Scientist: The target is a RanBP2-type domain-containing protein from Fusarium, possibly a single domain of it. Its site spans several strands and loops, and the binder is a nanobody.

Target: MPLMERTTTVRDDHTHWKCVRPERNGGFCNTTMNMWENQCRKCAAIREPRFAFAMTREGHKLGVLGSVDIDNVEMWHYELET

Starting nanobody: EVQLVESGGGLVQPGGSLTLSCAASGFISSPDIVAWYRQAPGKKRELVAGITDFGFTYYADSVKGRFTISRDNAKNSVYLQMNSLRAEDTAVYYCAADSGSGYSTNDDDTYWGQGTLVTVSS

Here is the predicted structure of the unmutated complex.
């Protein structure tokens, strides 16, 4: 796995997220939302661990949602730059 | 040119094991997710297992504990280890990947391999 930093603080360049949920009969959701939208426009899923990728406005992948606690606090895992 | 090529299918007895491979080439960046699907004759295609670019895995309930998906980034390959095989696992197995880039456009960005046949029979 790549080296990751875990934080509840959303990075300034983390403006979007991508739903990558696999679809039951084939394919993937692959839908990008602004961070203020916590529900995927295509599949209606609330963003969830493993399947919500952190994205920049330009479409660069920053990391992934790692966990959501009972108070709905999101822990993001961001790739460390080299 | 984006390509996914499956291999490793064959005939095996119940209780046996097989390893399927999915070799990927031509992607601009690593796929965000690679998944194995299977389709038995007369049935709908179903998701078997998936693995994300960050190493998170998913398994259908019917294969959990028997199948293991893994990823080798150095070889740009994804593997499905299938153990304790049953007759109901008989199917053509396909790997599928997203484009691995940017903003989503639609499902047309899903790439599929040609499939590899697994037959579990006495």
């Amino acid at each position: 796995m790549p080296l990751m930093e875990r934080t509840t603080t959303v990075r300034d360049d983390h403006t979007h997220w991508k739903c990558v949920r696999p679809e039951r009969n084939g394919g993937f959701c692959n839908t990008t939302m602004n961070m203020w939208e916590n529900q995927c426009r295509k599949c209606a899923a609330i963003r969830e661990p493993r399947f919500a990728f952190a994205m920049t406005r330009e479409g660069h992948k920053l990391g992934v949602l790692g966990s959501v606690d009972i108070d709905n606090v999101e822990m993001w895992h961001y790739e460390l730059e080299t | 040119e984006v390509q996914l090529v499956e291999s490793g299918g064959g005939l095996v007895q119940p209780g046996g094991s097989l390893t399927l491979s999915c070799a990927a080439s031509g992607f601009i960046s690593s796929p965000d997710i690679v998944a194995w699907y299977r389709q038995a004759p007369g049935k709908k295609r179903e998701l078997v297992a998936g693995i994300t670019d960050f190493g998170f895995t998913y398994y259908a309930d019917s294969v959990k504990g028997r199948f293991t998906i893994s990823r080798d980034n150095a070889k740009n390959s994804v593997y499905l280890q299938m153990n304790s095989l049953r007759a109901e696992d008989t199917a053509v197995y396909y790997c599928a990947a997203d484009s691995g880039s940017g903003y989503s456009t639609n499902d047309d960005d899903t790439y599929w391999g040609q499939g590899t046949l697994v037959t579990v029979s006495s």

Colleague: Every structure and outcome here is a computer prediction, with nothing measured. Numbering is sequential along each chain, without an antibody scheme. The nanobody's CDR1 loop and framework meet the target loop from Pro22 to Phe28, CDR2 covers target Phe51, Phe53 and Val64, and CDR3 reaches target Lys18 and Thr32. Each trial modifies the template, the best design so far.

Scientist: What does glycine in place of Ser101 do in CDR3?

Colleague: It is predicted to be neutral, so the template stays. The hydrogen bond to target Lys18 comes from the backbone, and glycine keeps it.

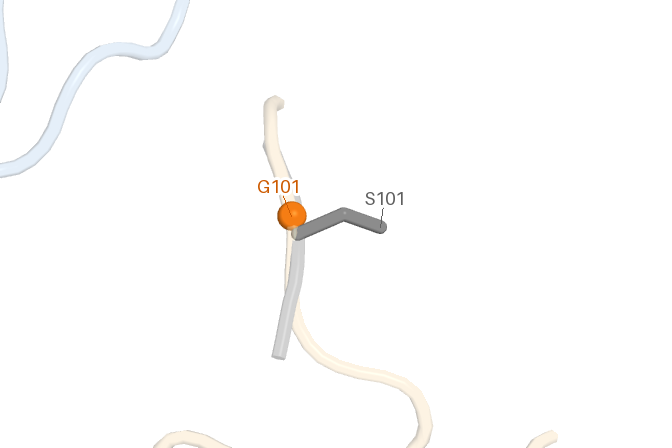
Glycine in place of Ser101, with no target residue near enough to draw; close-ups show old side chains gray, new ones orange and target residues blue. In every panel, a dashed line is a polar contact in that particular model; the discussion ignores those that don't recur across predictions.

Scientist: And tyrosine in place of Phe56, alanine in place of Asp98 and aspartate in place of Ser101?

Colleague: Together they are predicted to improve binding, and they enter the template. In CDR2, Tyr56 still rests against target Arg50 and Val64 and adds a hydrogen bond to target His77. In CDR3, Ala98 packs against target Phe28, which aspartate only grazed, while Asp101 has no lasting contact. No single substitution can take the credit.

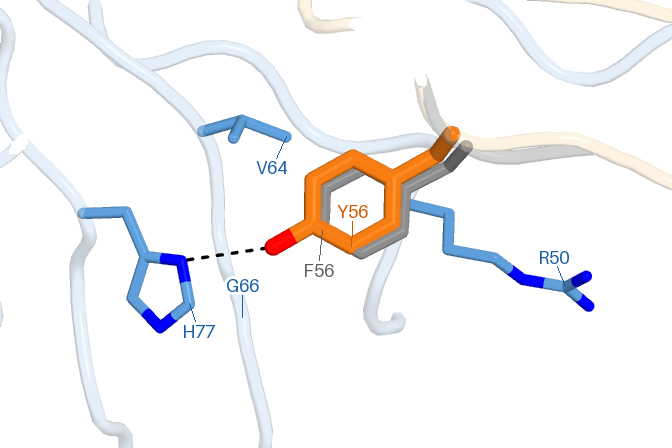
Tyrosine in place of Phe56, with target Arg50, Val64 and His77.

Scientist: What about leucine in place of Ile33, asparagine in place of Ser99 and proline in place of Asp107?

Colleague: Predicted binding is about the same, and none is kept. In CDR1, Leu33 lies against target Val20, Phe28 and Phe53, and Asn99's backbone bonds to target Asn30. Lost salt bridges to target Lys18 and Lys42 may offset this.

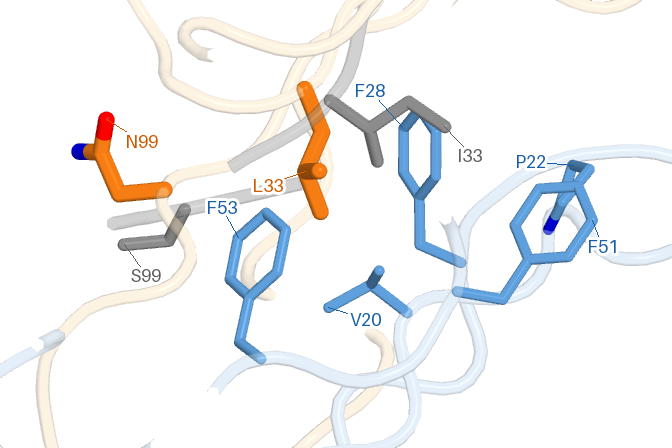
Leucine in place of Ile33 and asparagine in place of Ser99, with target Val20, Phe28 and Phe53.

Scientist: Alanine in place of Gly100?

Colleague: This is predicted to stabilize the complex and is carried forward. Glycine had no stable contact, whereas alanine touches target Phe53 and bonds through its backbone to target Lys18. The methyl group plausibly supplies nonpolar packing and steadies CDR3.

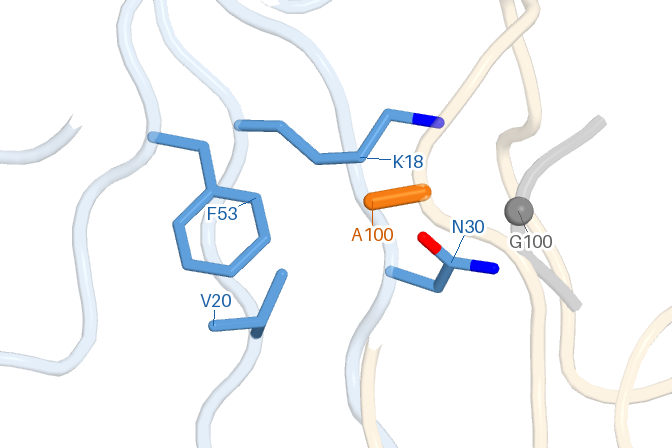
Alanine in place of Gly100, with target Lys18 and Phe53.

Scientist: How about serine in place of both Phe54 and Tyr103, with isoleucine in place of Asp107?

Colleague: That is predicted to impair binding severely, so the template stands. In CDR2, Phe54 covered a patch including target Met4, Phe53 and Val64, while Tyr103 lay against target Thr32. Losing both rings may remove too much packing, but the variant cannot be placed reliably, so its contacts are unknown.

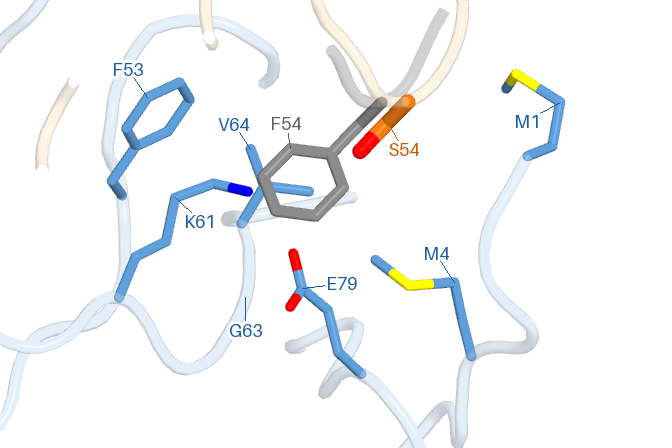
Serine in place of Phe54, with target Met4, Phe53 and Val64.

Scientist: Leucine in place of Ile33, with serine in place of both Asp53 and Asp107?

Colleague: The combination is predicted to be beneficial and becomes the template. Leu33 keeps isoleucine's partners. Ser53 gives up a salt bridge to target Lys61, which now pairs with Asp101 and touches Ala100. Ser107 removes a negative charge near target Glu23. Reduced repulsion may help, though its contribution isn't isolated.

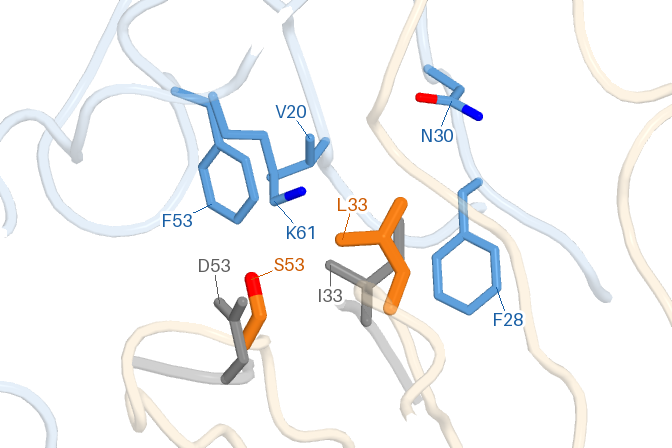
Leucine in place of Ile33 and serine in place of Asp53, with target Val20, Phe28, Phe53 and Lys61.

Scientist: What of threonine in place of Asp32, arginine in place of Tyr58 and phenylalanine in place of Gly102?

Colleague: They are predicted to destabilize the complex greatly and are dropped. Thr32 loses CDR1's salt bridge to target Lys61. Arg58 pairs with target Glu48, but gives up tyrosine's contact with target Pro22 and nears the like-charged target Arg21. Phe102 lacks glycine's backbone bonds to target Lys18 and Gly59. Any of these could contribute.

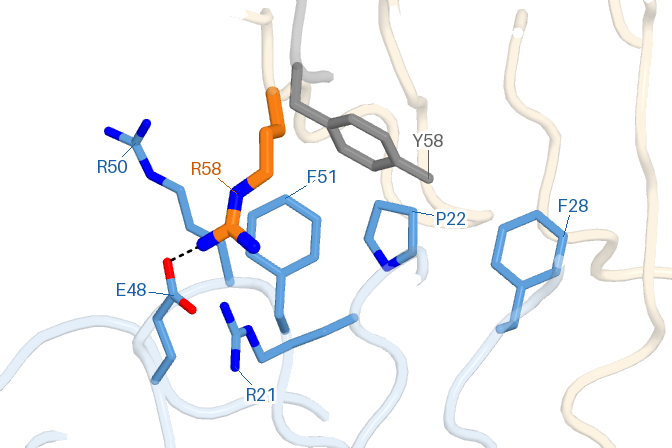
Arginine in place of Tyr58, with target Arg21, Pro22, Glu48 and Phe51.

Scientist: Isoleucine in place of both Leu33 and Thr52, plus serine in place of Asp101?

Colleague: This set is predicted to be deleterious and isn't kept. Ile52 adds contact with target Arg50, but Ile33 and Phe54 both lose target Phe53, and Ser101 lacks aspartate's bonds to target Lys61. The losses seem to outweigh the gain.

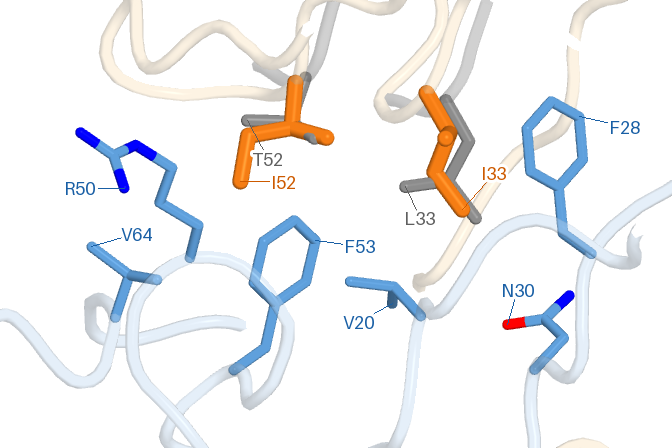
Isoleucine in place of Leu33 and Thr52, with target Val20, Phe28, Arg50 and Phe53.

Scientist: And isoleucine in place of both Val34 and Ala96, with leucine in place of Ser53?

Colleague: They are predicted to impair binding, leaving the template unchanged. Ile34 stays peripheral, Leu53 meets target Lys61, and Ile96 presses on target Gly27 and Phe28. However, hydrogen bonds from Leu47 to target Arg24 and from Asp101 to target Lys61 disappear, perhaps because added bulk shifts the fit.

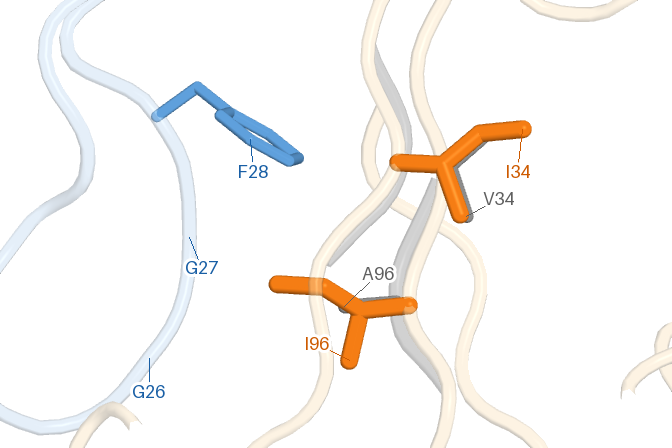
Isoleucine in place of Ala96 and Val34, with target Gly26, Gly27 and Phe28.

Scientist: Threonine in place of Tyr103?

Colleague: The substitution is predicted to be neutral and isn't adopted. Tyrosine's packing against target Thr32 and its bond to target Arg57's backbone both fade, suggesting they contribute little.

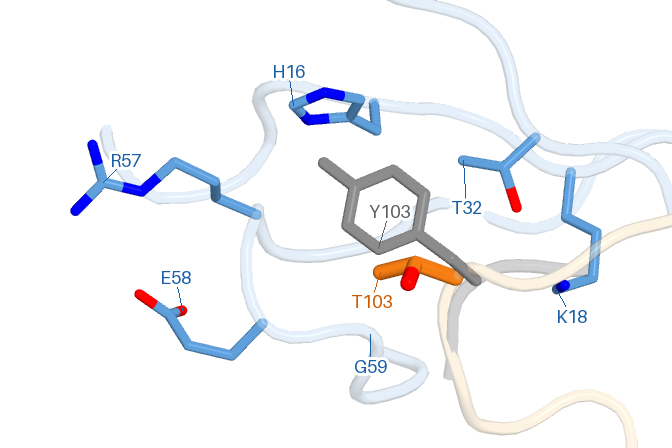
Threonine in place of Tyr103, with target Thr32 and Arg57.

Scientist: What about phenylalanine in place of Tyr56, aspartate in place of Ser99 and serine in place of Asp101?

Colleague: Predicted binding hardly changes, so the template stays. Phe56 keeps its packing without the bond to target His77, Asp99 retains the backbone bond to target Asn30, and Ser101 hydrogen-bonds to target Lys61 without a salt bridge. The lost interactions appear dispensable in this combination.

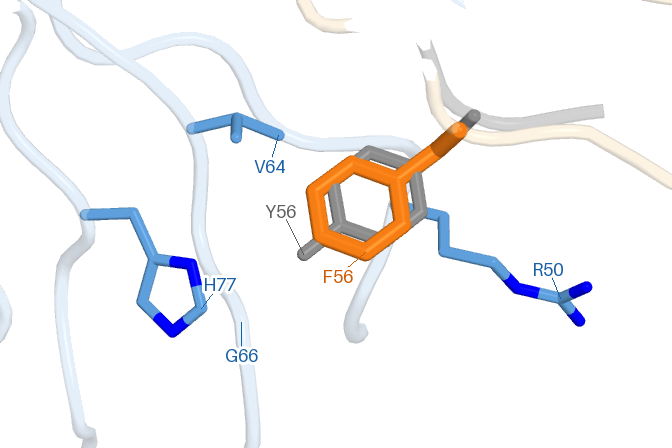
Phenylalanine in place of Tyr56, with target Arg50, Val64 and His77.

Scientist: Glutamine in place of Phe54, glutamate in place of Gly102 and leucine in place of Ser104?

Colleague: These are predicted to destabilize the complex and are set aside. Gln54 bonds to target Glu79 but loses target Met4, Lys61 and Gly63, and Leu104 leaves target Thr31. Glu102 gains a salt bridge to target Lys18, while Asp101 loses its own. The new polar contacts apparently cannot compensate.

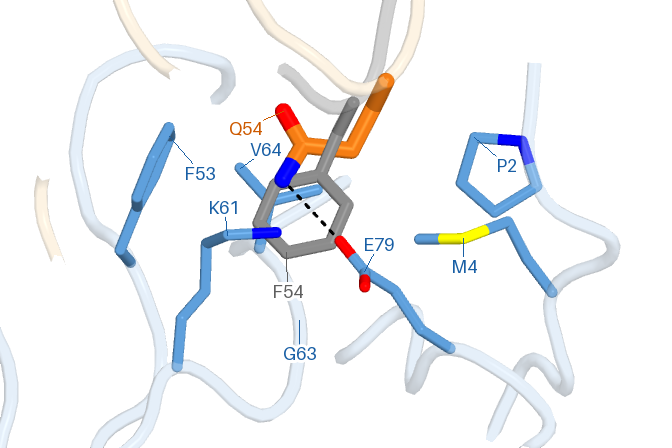
Glutamine in place of Phe54, with target Met4, Phe53, Val64 and Glu79.

Scientist: How do leucine in place of Ala96, histidine in place of Asp101 and tryptophan in place of Ser107 fare?

Colleague: They are predicted to be strongly deleterious, and none is retained. Leu96 spreads over target Gly26 to Phe28, possibly displacing the binder's Thr110, which loses that loop. His101 forfeits both bonds to target Lys61, and Trp107, like serine, finds no regular partner.

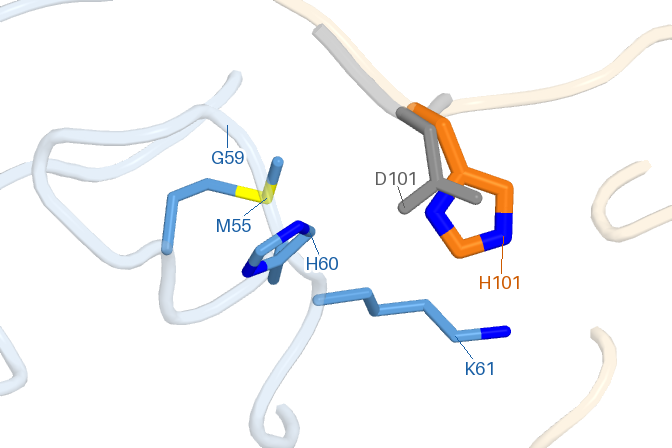
Histidine in place of Asp101, with target Gly59 and Lys61.

Scientist: Leucine in place of Gly102?

Colleague: It is predicted to leave binding much as it is, so glycine stays. Leucine loses the backbone bond to target Lys18 but keeps the one to target Gly59 and packs there, perhaps an even trade.

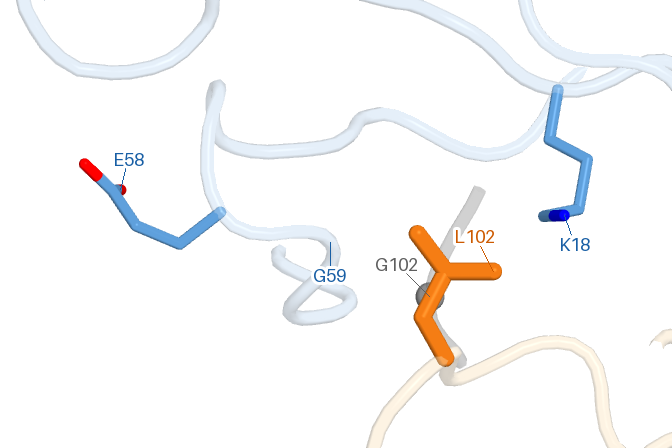
Leucine in place of Gly102, with target Lys18, Glu58 and Gly59.

Scientist: Phenylalanine in place of Thr52, threonine in place of Phe54 and glycine in place of Ala100?

Colleague: The trio is predicted to impair binding and is discarded. Phe52 gains target Val20 and Phe51, but Thr54 loses target Lys61, Gly63 and Glu79, and Gly100 no longer packs against target Phe53 or Lys61. A ring added nearby seems not to repay those losses.

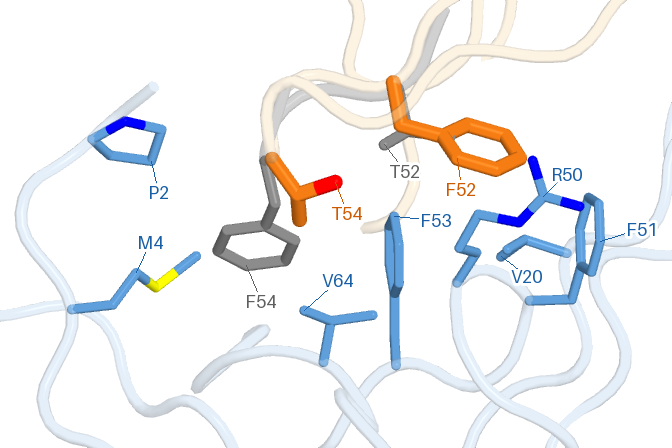
Threonine in place of Phe54 and phenylalanine in place of Thr52, with target Met4, Val20, Phe51 and Phe53.

Scientist: And isoleucine in place of Leu33, with serine in place of both Tyr103 and Asn106?

Colleague: This is predicted to be deleterious, so the template holds. Ile33 trades target Val20 and Phe53 for target Pro22, Ser103 loses tyrosine's contacts, and Ser106 remains marginal. Ala100 also leaves target Phe53, so poorer coverage of that ring may matter.

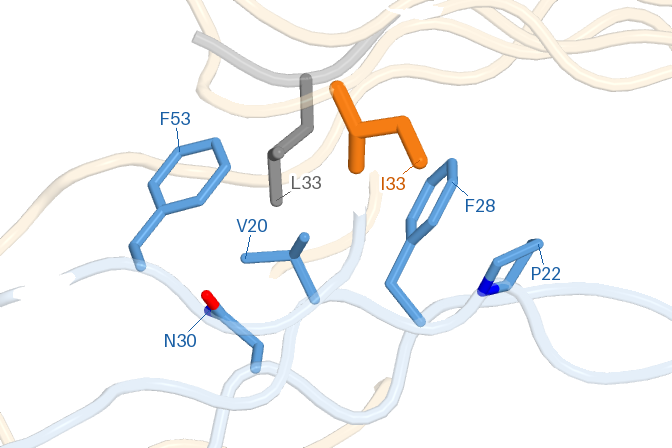
Isoleucine in place of Leu33, with target Val20, Pro22, Phe28 and Phe53.

Scientist: Which design is best overall?

Colleague: The template from the sixth trial, predicted to bind far better than the start. It carries Leu33, Ser53, Tyr56, Ala98, Ala100, Asp101 and Ser107.

Final nanobody: EVQLVESGGGLVQPGGSLTLSCAASGFISSPDLVAWYRQAPGKKRELVAGITSFGYTYYADSVKGRFTISRDNAKNSVYLQMNSLRAEDTAVYYCAAASADGYSTNSDDTYWGQGTLVTVSS

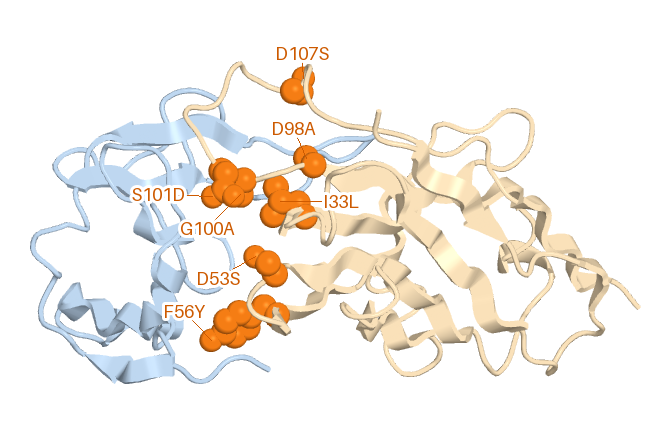
The final complex, with the target pale blue, the binder pale orange and side chains that differ from the start as orange spheres.

Scientist: So what does this target want from a binder?

Colleague: The predictions favor nonpolar coverage of target Phe28 and Phe53, with leucine at binder position 33 and small alanines at 98 and 100. Only Ala100's benefit is isolated. They favor aromatic rings at 54, 56 and 58, acidic partners for target Lys61 at 32 and, less strictly, 101, and a small uncharged residue at 107. Framework Tyr37, Arg45 and Leu47 hydrogen-bond to the target's loop backbone, though no trial varies them. Positions 102 and 103 each tolerate some change. Judging from combined substitutions, avoid smaller polar residues at 54, bulk at 52 or 96, and positive charge at 58.